The starting design is a helical minibinder of 92 residues that rests its second and third helices against a YlbF family regulator from Campylobacterales.

Target sequence: MNTVEMAYECACFKKSEYEAKKAFDNQQDAYNYANVLAELMNEEFCSTHQFVSQKTEDDNFIIGVFDNPNAGSCGTGSSDSSCDSGSCGC

Starting binder sequence: SSLALRQFRSVIRDMAMIARHSRRMRLLLRVARRQHRILRRQAKHTPTIESNVRTVMEIILKQVRSILKREPHSRAARGMRRLLRKMRRILQ

Predicted complex (target, then binder):
Amino acid sequence: MNTVEMAYECACFKKSEYEAKKAFDNQQDAYNYANVLAELMNEEFCSTHQFVSQKTEDDNFIIGVFDNPNAGSCGTGSSDSSCDSGSCGC
Amino acid sequence: SSLALRQFRSVIRDMAMIARHSRRMRLLLRVARRQHRILRRQAKHTPTIESNVRTVMEIILKQVRSILKREPHSRAARGMRRLLRKMRRILQ
Repeated sequence: MNTVEMAYECACFKKSEYEAKKAFDNQQDAYNYANVLAELMNEEFCSTHQFVSQKTEDDNFIIGVFDNPNAGSCGTGSSDSSCDSGSCGC
Repeated sequence: SSLALRQFRSVIRDMAMIARHSRRMRLLLRVARRQHRILRRQAKHTPTIESNVRTVMEIILKQVRSILKREPHSRAARGMRRLLRKMRRILQ
């Protein structure tokens, strides 16, 4: 059994339908899930954070949540802004 | 040429048609195409790729549902509903 788990749940993640922890029968499925979920969150969420899949010593995965150094640089775009709530920090 | 990979490719073709009318679907399509390429490479070394393809397709299904919830009346919505029915049949 191999798991994928969020390191912590940011505001964008809490609004999503993604699961904070999920178990898989094998390491390959856990790896594929962790990578695709991190990619989708990086594409979909408001850029305040970046998400990185990290393999643990137990052959499980944690999706790290890190501050994006370029967060907020998108604030000049009026109609392309997707963050109206302000909870994502766009 | 695994059945699961052929089914995923068929889903991607449908997504491409929907993406003409939805920016969010266009972004998801880019991810789906990249994941399909990765899965094809893994299939060369993985005798049973079906589980891996199903895992990726389930995430994409959830995301299509999320996009439809945000754009329920857009020009793309009918296509997304049809796509969800197809994906549910594949993944049941």

In the middle of the interface, binder residues V31, Q35, T55 and I59 cover a largely nonpolar patch that includes the target's Y33, V36 and L40. Around it, the binder's R30, R34 and K62 form salt bridges with target glutamates, while Q42, S51, N52 and Q63 supply hydrogen bonds. All structures and changes in binding described here are computed, not measured. Each round mutates the template, meaning the best design so far.

Round 1 changes L to R at position 27 in helix 2, where the leucine only grazes target E43. In comparison to the starting design, the mutant shows a large gain in predicted affinity and becomes the template. The arginine itself only brushes target E43 and E44, but binder L28 gains a backbone hydrogen bond to E44, and binder V31 and I59 settle against target E43 and Y18, respectively. A long polar side chain probably suits this acidic edge better than leucine does.

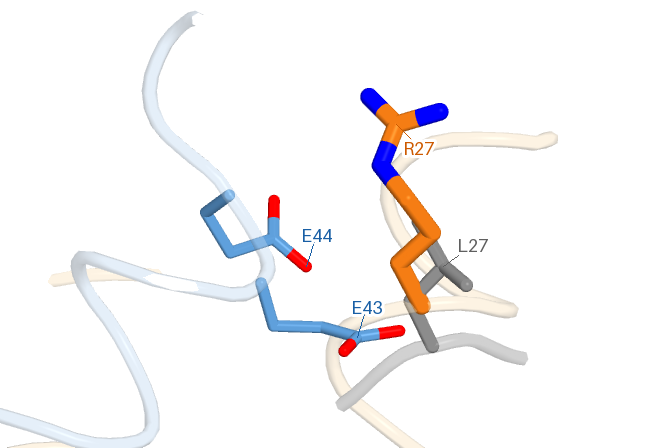
L to R at position 27 near target E43 and E44, with the old side chain in gray, the new one in orange and target residues in blue. Dashes in these pictures mark polar contacts in a single prediction; only those that persist from model to model count as bonds in the text.

Round 2 changes R to K at position 34, where the helix 2 arginine lies against target E39 and forms a salt bridge with it. The modelled interaction is undisturbed, and the template is kept. Lysine reproduces both contacts, so either long, positive side chain seems to serve.

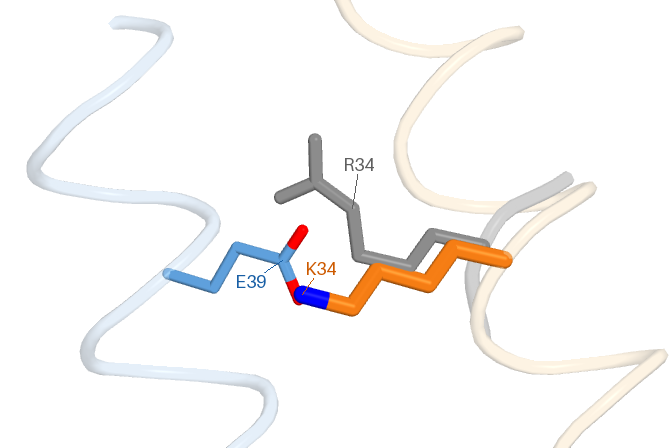
R to K at position 34, beside target E39.

Round 3 changes R to A at position 65 in helix 3, removing an arginine that pairs with target E17. The predicted binding verdict is neutral, and R65 stays. Alanine makes no lasting contact; elsewhere, binder Q42 gains a hydrogen bond to target Q28 and binder I59 leaves target Y18. The salt bridge appears dispensable, as ion pairs exposed to water often are.

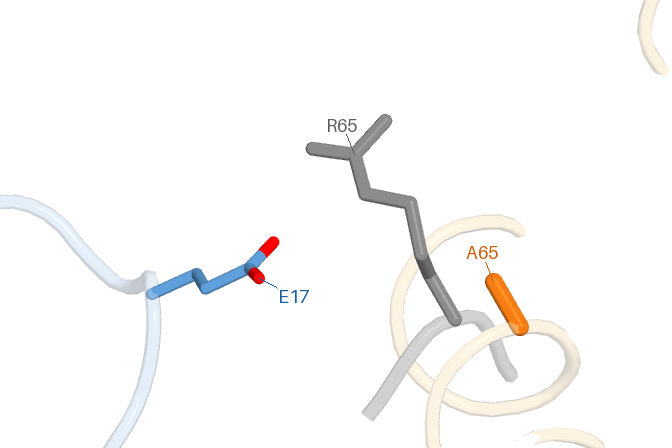
R to A at position 65, with target E17.

Round 4 combines R to N at position 34 with Q to L at position 42. In the template, these helix 2 residues make a salt bridge to target E39 and a hydrogen bond to target N32, respectively. The binder carrying both mutations shows a large loss of predicted affinity and is set aside. It cannot be placed reliably on the target, so its contacts are unknown. Removing polar anchors from the same helix is a plausible cause, but neither mutation can be blamed alone.

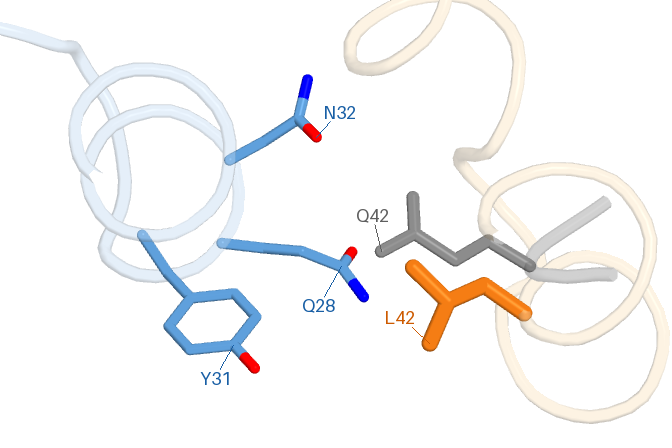
Q to L at position 42, with target Q28, Y31 and N32.

Round 5 returns to the partner of target E17, changing R to P at position 65. Due to this mutation, the computed interaction is undermined, and the template stands. Proline has no stable contact, and binder K69 also loses its salt bridge to E17, although binder I59 gains contacts with target Y18 and L37. Since alanine is tolerated here, the likely fault lies in the backbone: proline lacks an amide hydrogen and may distort helix 3.

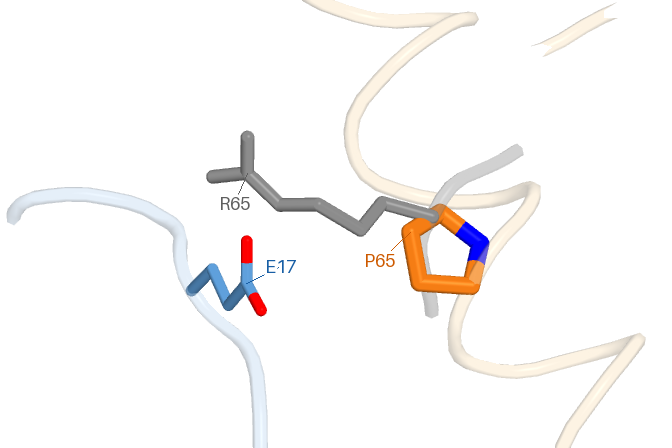
R to P at position 65, with target E17.

Round 6 pairs R to H at position 27 with R to K at position 65. The first arginine skims target E43 and E44, and the second bridges to target E17. Looking at the pair, the predicted verdict is unfavorable, and neither is retained. Histidine still skims both glutamates, while lysine holds no lasting contact. Binder L28 loses its backbone bond to target E44, and binder V56 and I59 lose their packing on target V36 and Y18. The tolerance for alanine at 65 casts suspicion on the shorter, stiffer histidine, though this round does not isolate it.

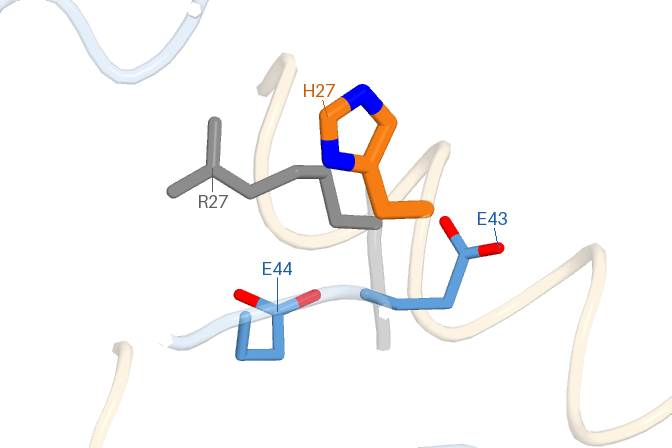
R to H at position 27, near target E43 and E44.

Round 7 changes V to I at position 11 in helix 1 and T to L at position 48 in the loop before helix 3. Neither original residue is in steady touch with the target. In comparison to the template, this binder shows a gain in predicted affinity, and both mutations are carried forward. L48 rests on target N26, binder K62 gains a salt bridge to target E19, and I11 remains out of contact. The larger loop residue may extend the interface, but an effect of isoleucine on the binder's own fold cannot be excluded.

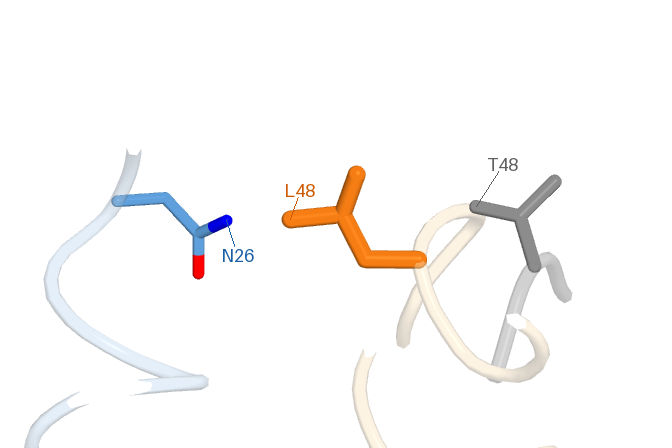
T to L at position 48, beside target N26.

Round 8 changes R to K at position 27, at the fringe of target E43 and E44, and L to A at position 48, which lies on target N26. With these mutations, the modelled interaction is weakened, and the template is unchanged. Lysine pairs with target D80, alanine loses N26, and the links from binder T55 to target D29 and from binder K62 to target E19 disappear. The redirected lysine, the smaller loop residue or both could be responsible.

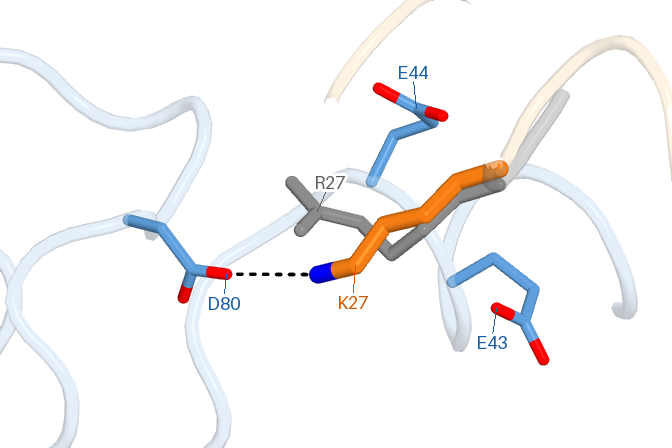
R to K at position 27, with target E43, E44 and D80.

Round 9 changes V to T at position 31 in helix 2, where valine sits against target E39 and E43. The computed verdict on binding is neutral, so valine remains. Threonine hydrogen bonds to E39 and touches target L40. Binder R27 gains a salt bridge, but R30 loses one, and L28 and R34 also give up contacts. A side chain of similar shape seems to trade one set of interactions for another of similar worth.

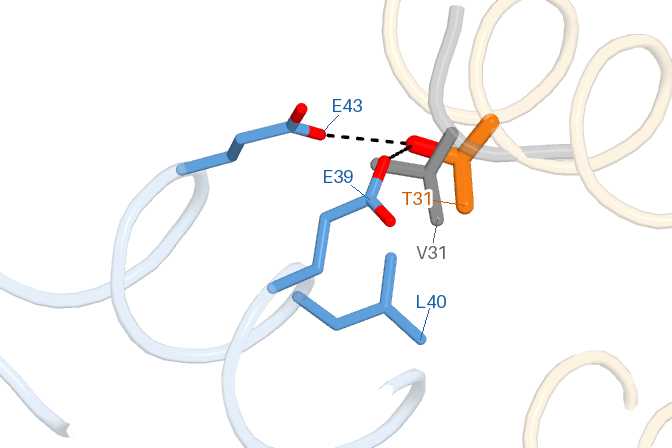
V to T at position 31, among target E39, L40 and E43.

Round 10 changes I to D at position 67, a helix 3 site in glancing contact with target E44. Relative to the template, the variant shows essentially no change in predicted affinity and is not adopted. The aspartate puts a negative charge near E44, which would ordinarily be repulsive. Water may screen the charges at this margin of the interface.

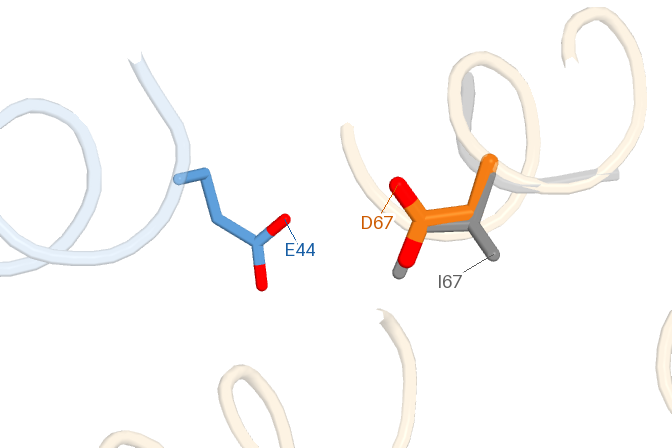
I to D at position 67, near target E44.

Round 11 changes I to V at position 59, where helix 3 presses into target Y18, Y33, V36 and L37. Due to this mutation, the predicted interaction is strongly reinforced, and the variant becomes the template. Valine keeps all those neighbors and adds a backbone hydrogen bond to Y18. Binder V31 reaches target L40, and binder Q63 shifts a hydrogen bond from Y18 to target E44, while binder K62 releases target E19. Being smaller by one carbon apparently lets the helix seat more snugly.

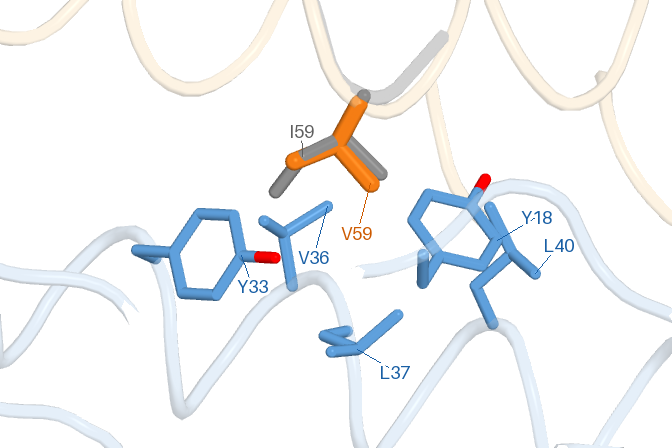
I to V at position 59, among target Y18, Y33, V36, L37 and L40.

Round 12 changes L to M at position 48, the loop residue resting on target N26. Looking at this mutation, the predicted verdict is neutral, and leucine is kept. Methionine makes no persistent contact, which suggests that touching N26 is not essential in this template and may not explain the gain in round 7.

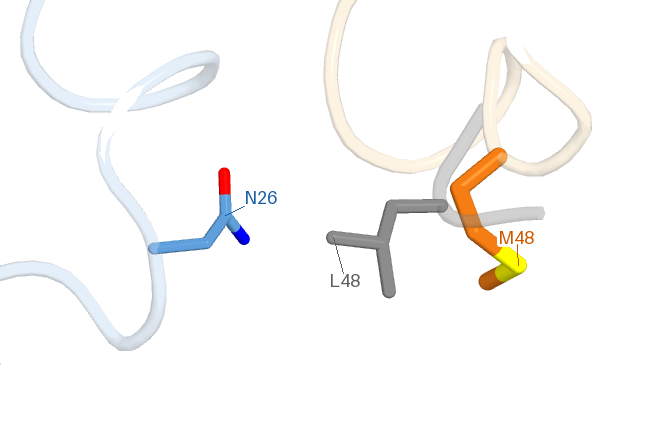
L to M at position 48, with target N26.

Round 13 changes S to D at position 51, early in helix 3, where serine hydrogen bonds to target D29. The binder carrying aspartate has about the same computed affinity as the template, which stays. D51 hardly meets D29, binder N52 loses its backbone bond to that residue, and binder L48 leaves target N26. The contacts do not explain why these losses go unpenalized.

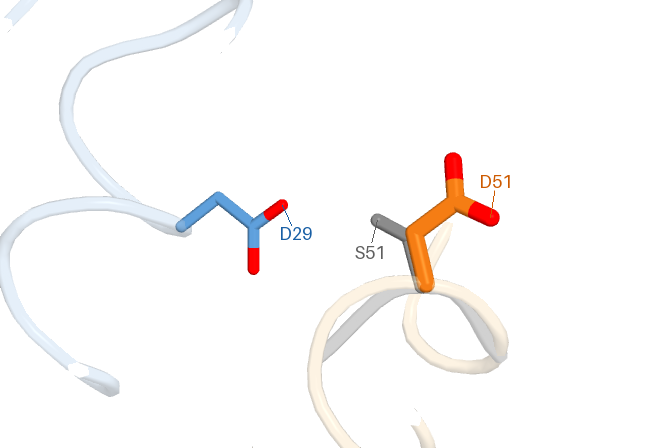
S to D at position 51, beside target D29.

Round 14 changes R to H at position 23 in helix 2, where arginine just reaches target S81. The predicted interaction is unaffected, and the mutation is not kept. Histidine has no stable partner on the target, but there is probably little to lose at so peripheral a site.

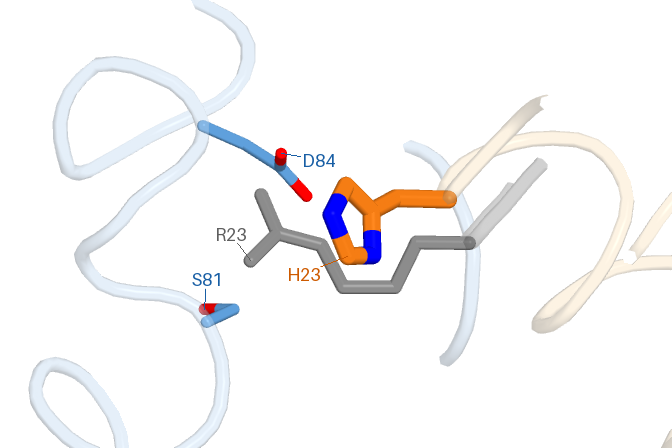
R to H at position 23, with target S81 and D84.

Round 15 changes R to Q at position 27, whose arginine now donates a hydrogen bond to the backbone of target E43. The modelled binding verdict is neutral, and arginine remains. Glutamine makes the same bond, and binder N52 gains one to target N32. Positive charge thus appears unnecessary at 27; reach and a suitably placed hydrogen bond donor may matter more.

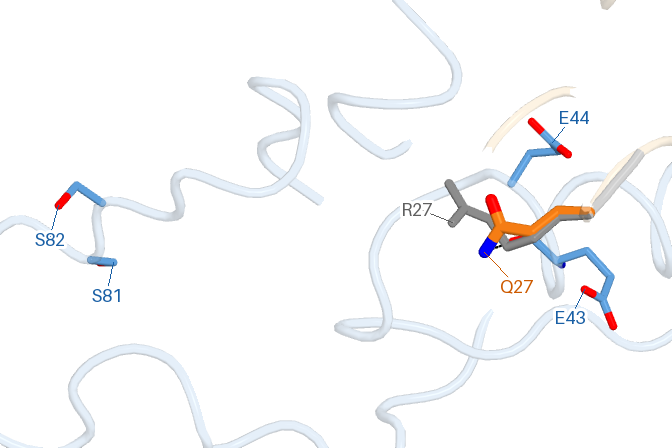
R to Q at position 27, with target E43, E44, S81 and S82.

Round 16 changes R to H at position 24 in helix 2, where arginine lies along target D84 and pairs with its charge. In comparison to the template, predicted affinity is about level, so R24 stays. Histidine hydrogen bonds to target E44 instead, perhaps making up for the lost salt bridge.

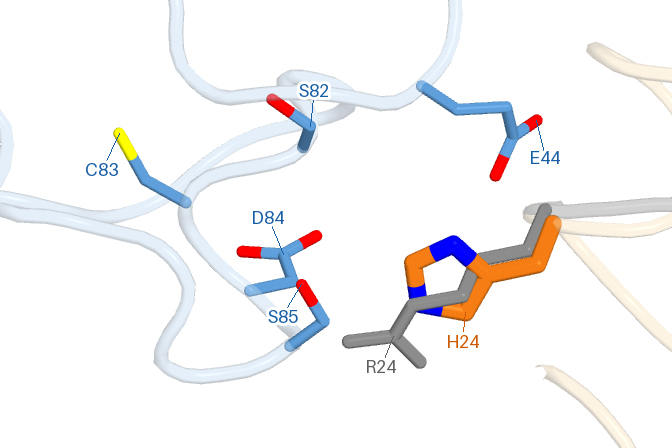
R to H at position 24, with target E44, S82, C83, D84 and S85.

Round 17 changes V to F at position 59, amid target Y18, Y33, V36 and L37. Due to this mutation, the computed interaction is severely undermined, and valine is retained. No trustworthy bound arrangement emerges. Given that valine also outperforms isoleucine, the likeliest explanation is that the aromatic ring is too bulky for the space.

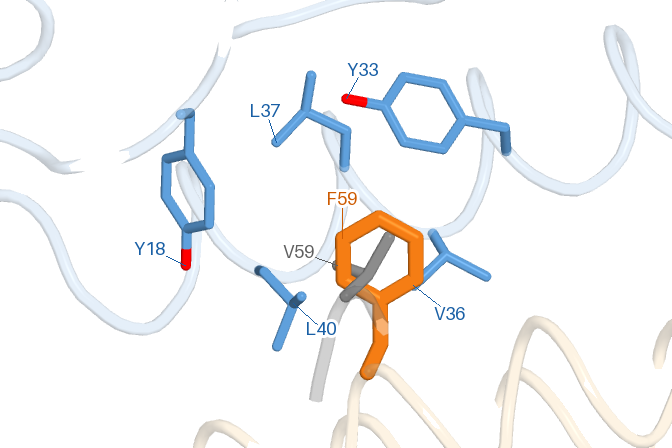
V to F at position 59, with target Y18, Y33, V36, L37 and L40.

Round 18 changes Q to H at position 63 in helix 3. The glutamine lies against target L40 and E44, hydrogen bonds to E44 and shares a backbone hydrogen bond with target Y18. The predicted verdict is strongly unfavorable, and glutamine stays. Histidine touches the same residues and bonds to Y18, but no longer to E44. Although binder K62 gains packing on target E17, binder V59 loses its hold on target Y18 and L37. The rigid ring probably cannot copy glutamine's bridging geometry and unsettles the neighboring core.

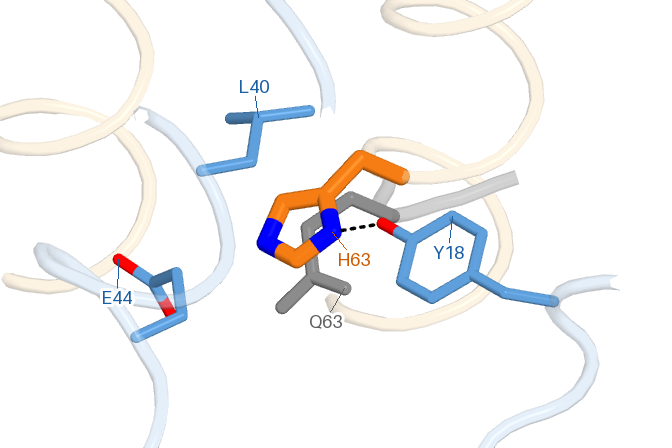
Q to H at position 63, among target Y18, L40 and E44.

Round 19 changes N to T at position 52 in helix 3, where asparagine makes backbone and side-chain hydrogen bonds with target D29. Against the template, this binder shows no appreciable change in predicted affinity and is not taken forward. Threonine preserves those bonds and leans on target N32, while binder T55 loses its bond to D29. The gain and loss plausibly offset each other.

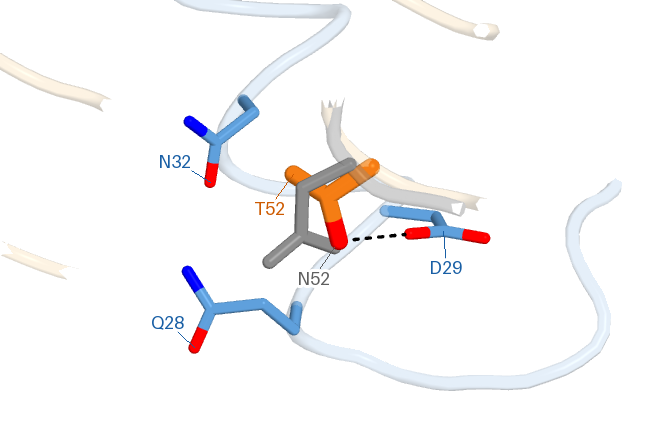
N to T at position 52, with target Q28, D29 and N32.

The best design overall is the template from round 11, which is predicted to bind far better than the start and has a confidently modelled interface. It carries V to I at position 11, L to R at position 27, T to L at position 48 and I to V at position 59.

Final binder sequence: SSLALRQFRSIIRDMAMIARHSRRMRRLLRVARRQHRILRRQAKHTPLIESNVRTVMEVILKQVRSILKREPHSRAARGMRRLLRKMRRILQ

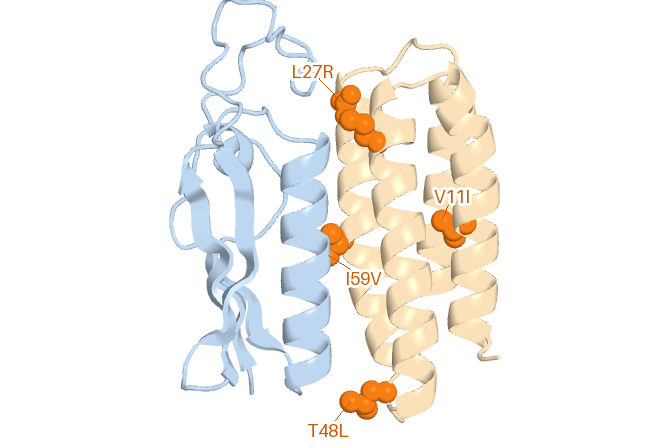
The final complex, with the target in pale blue, the binder in pale orange and the side chains that differ from the start as orange spheres.

Against this target, the predictions favor a closely fitted center surrounded by polar contacts. On binder helix 3, position 59 does best with a small, branched hydrophobic residue, valine, against target Y18, Y33, V36 and L37, and position 63 with a glutamine that spans target Y18 and E44. On helix 2, position 27 favors a long hydrogen bond donor, arginine or glutamine, beside target E43. Position 31 accepts valine or threonine, and position 34 arginine or lysine opposite target E39. Isoleucine at 11 and leucine at 48 are favored as a pair, with methionine an acceptable substitute at 48.

Binder positions 23, 24, 51, 52, 65 and 67 each tolerate at least one substitution with little predicted effect. What the predictions disfavor is extra bulk at 59, histidine at 63, leucine at 27, proline within helix 3 at 65, and the joint loss of the polar contacts at 34 and 42. Histidine and lysine at 27 also warrant caution, although each is seen only alongside another mutation.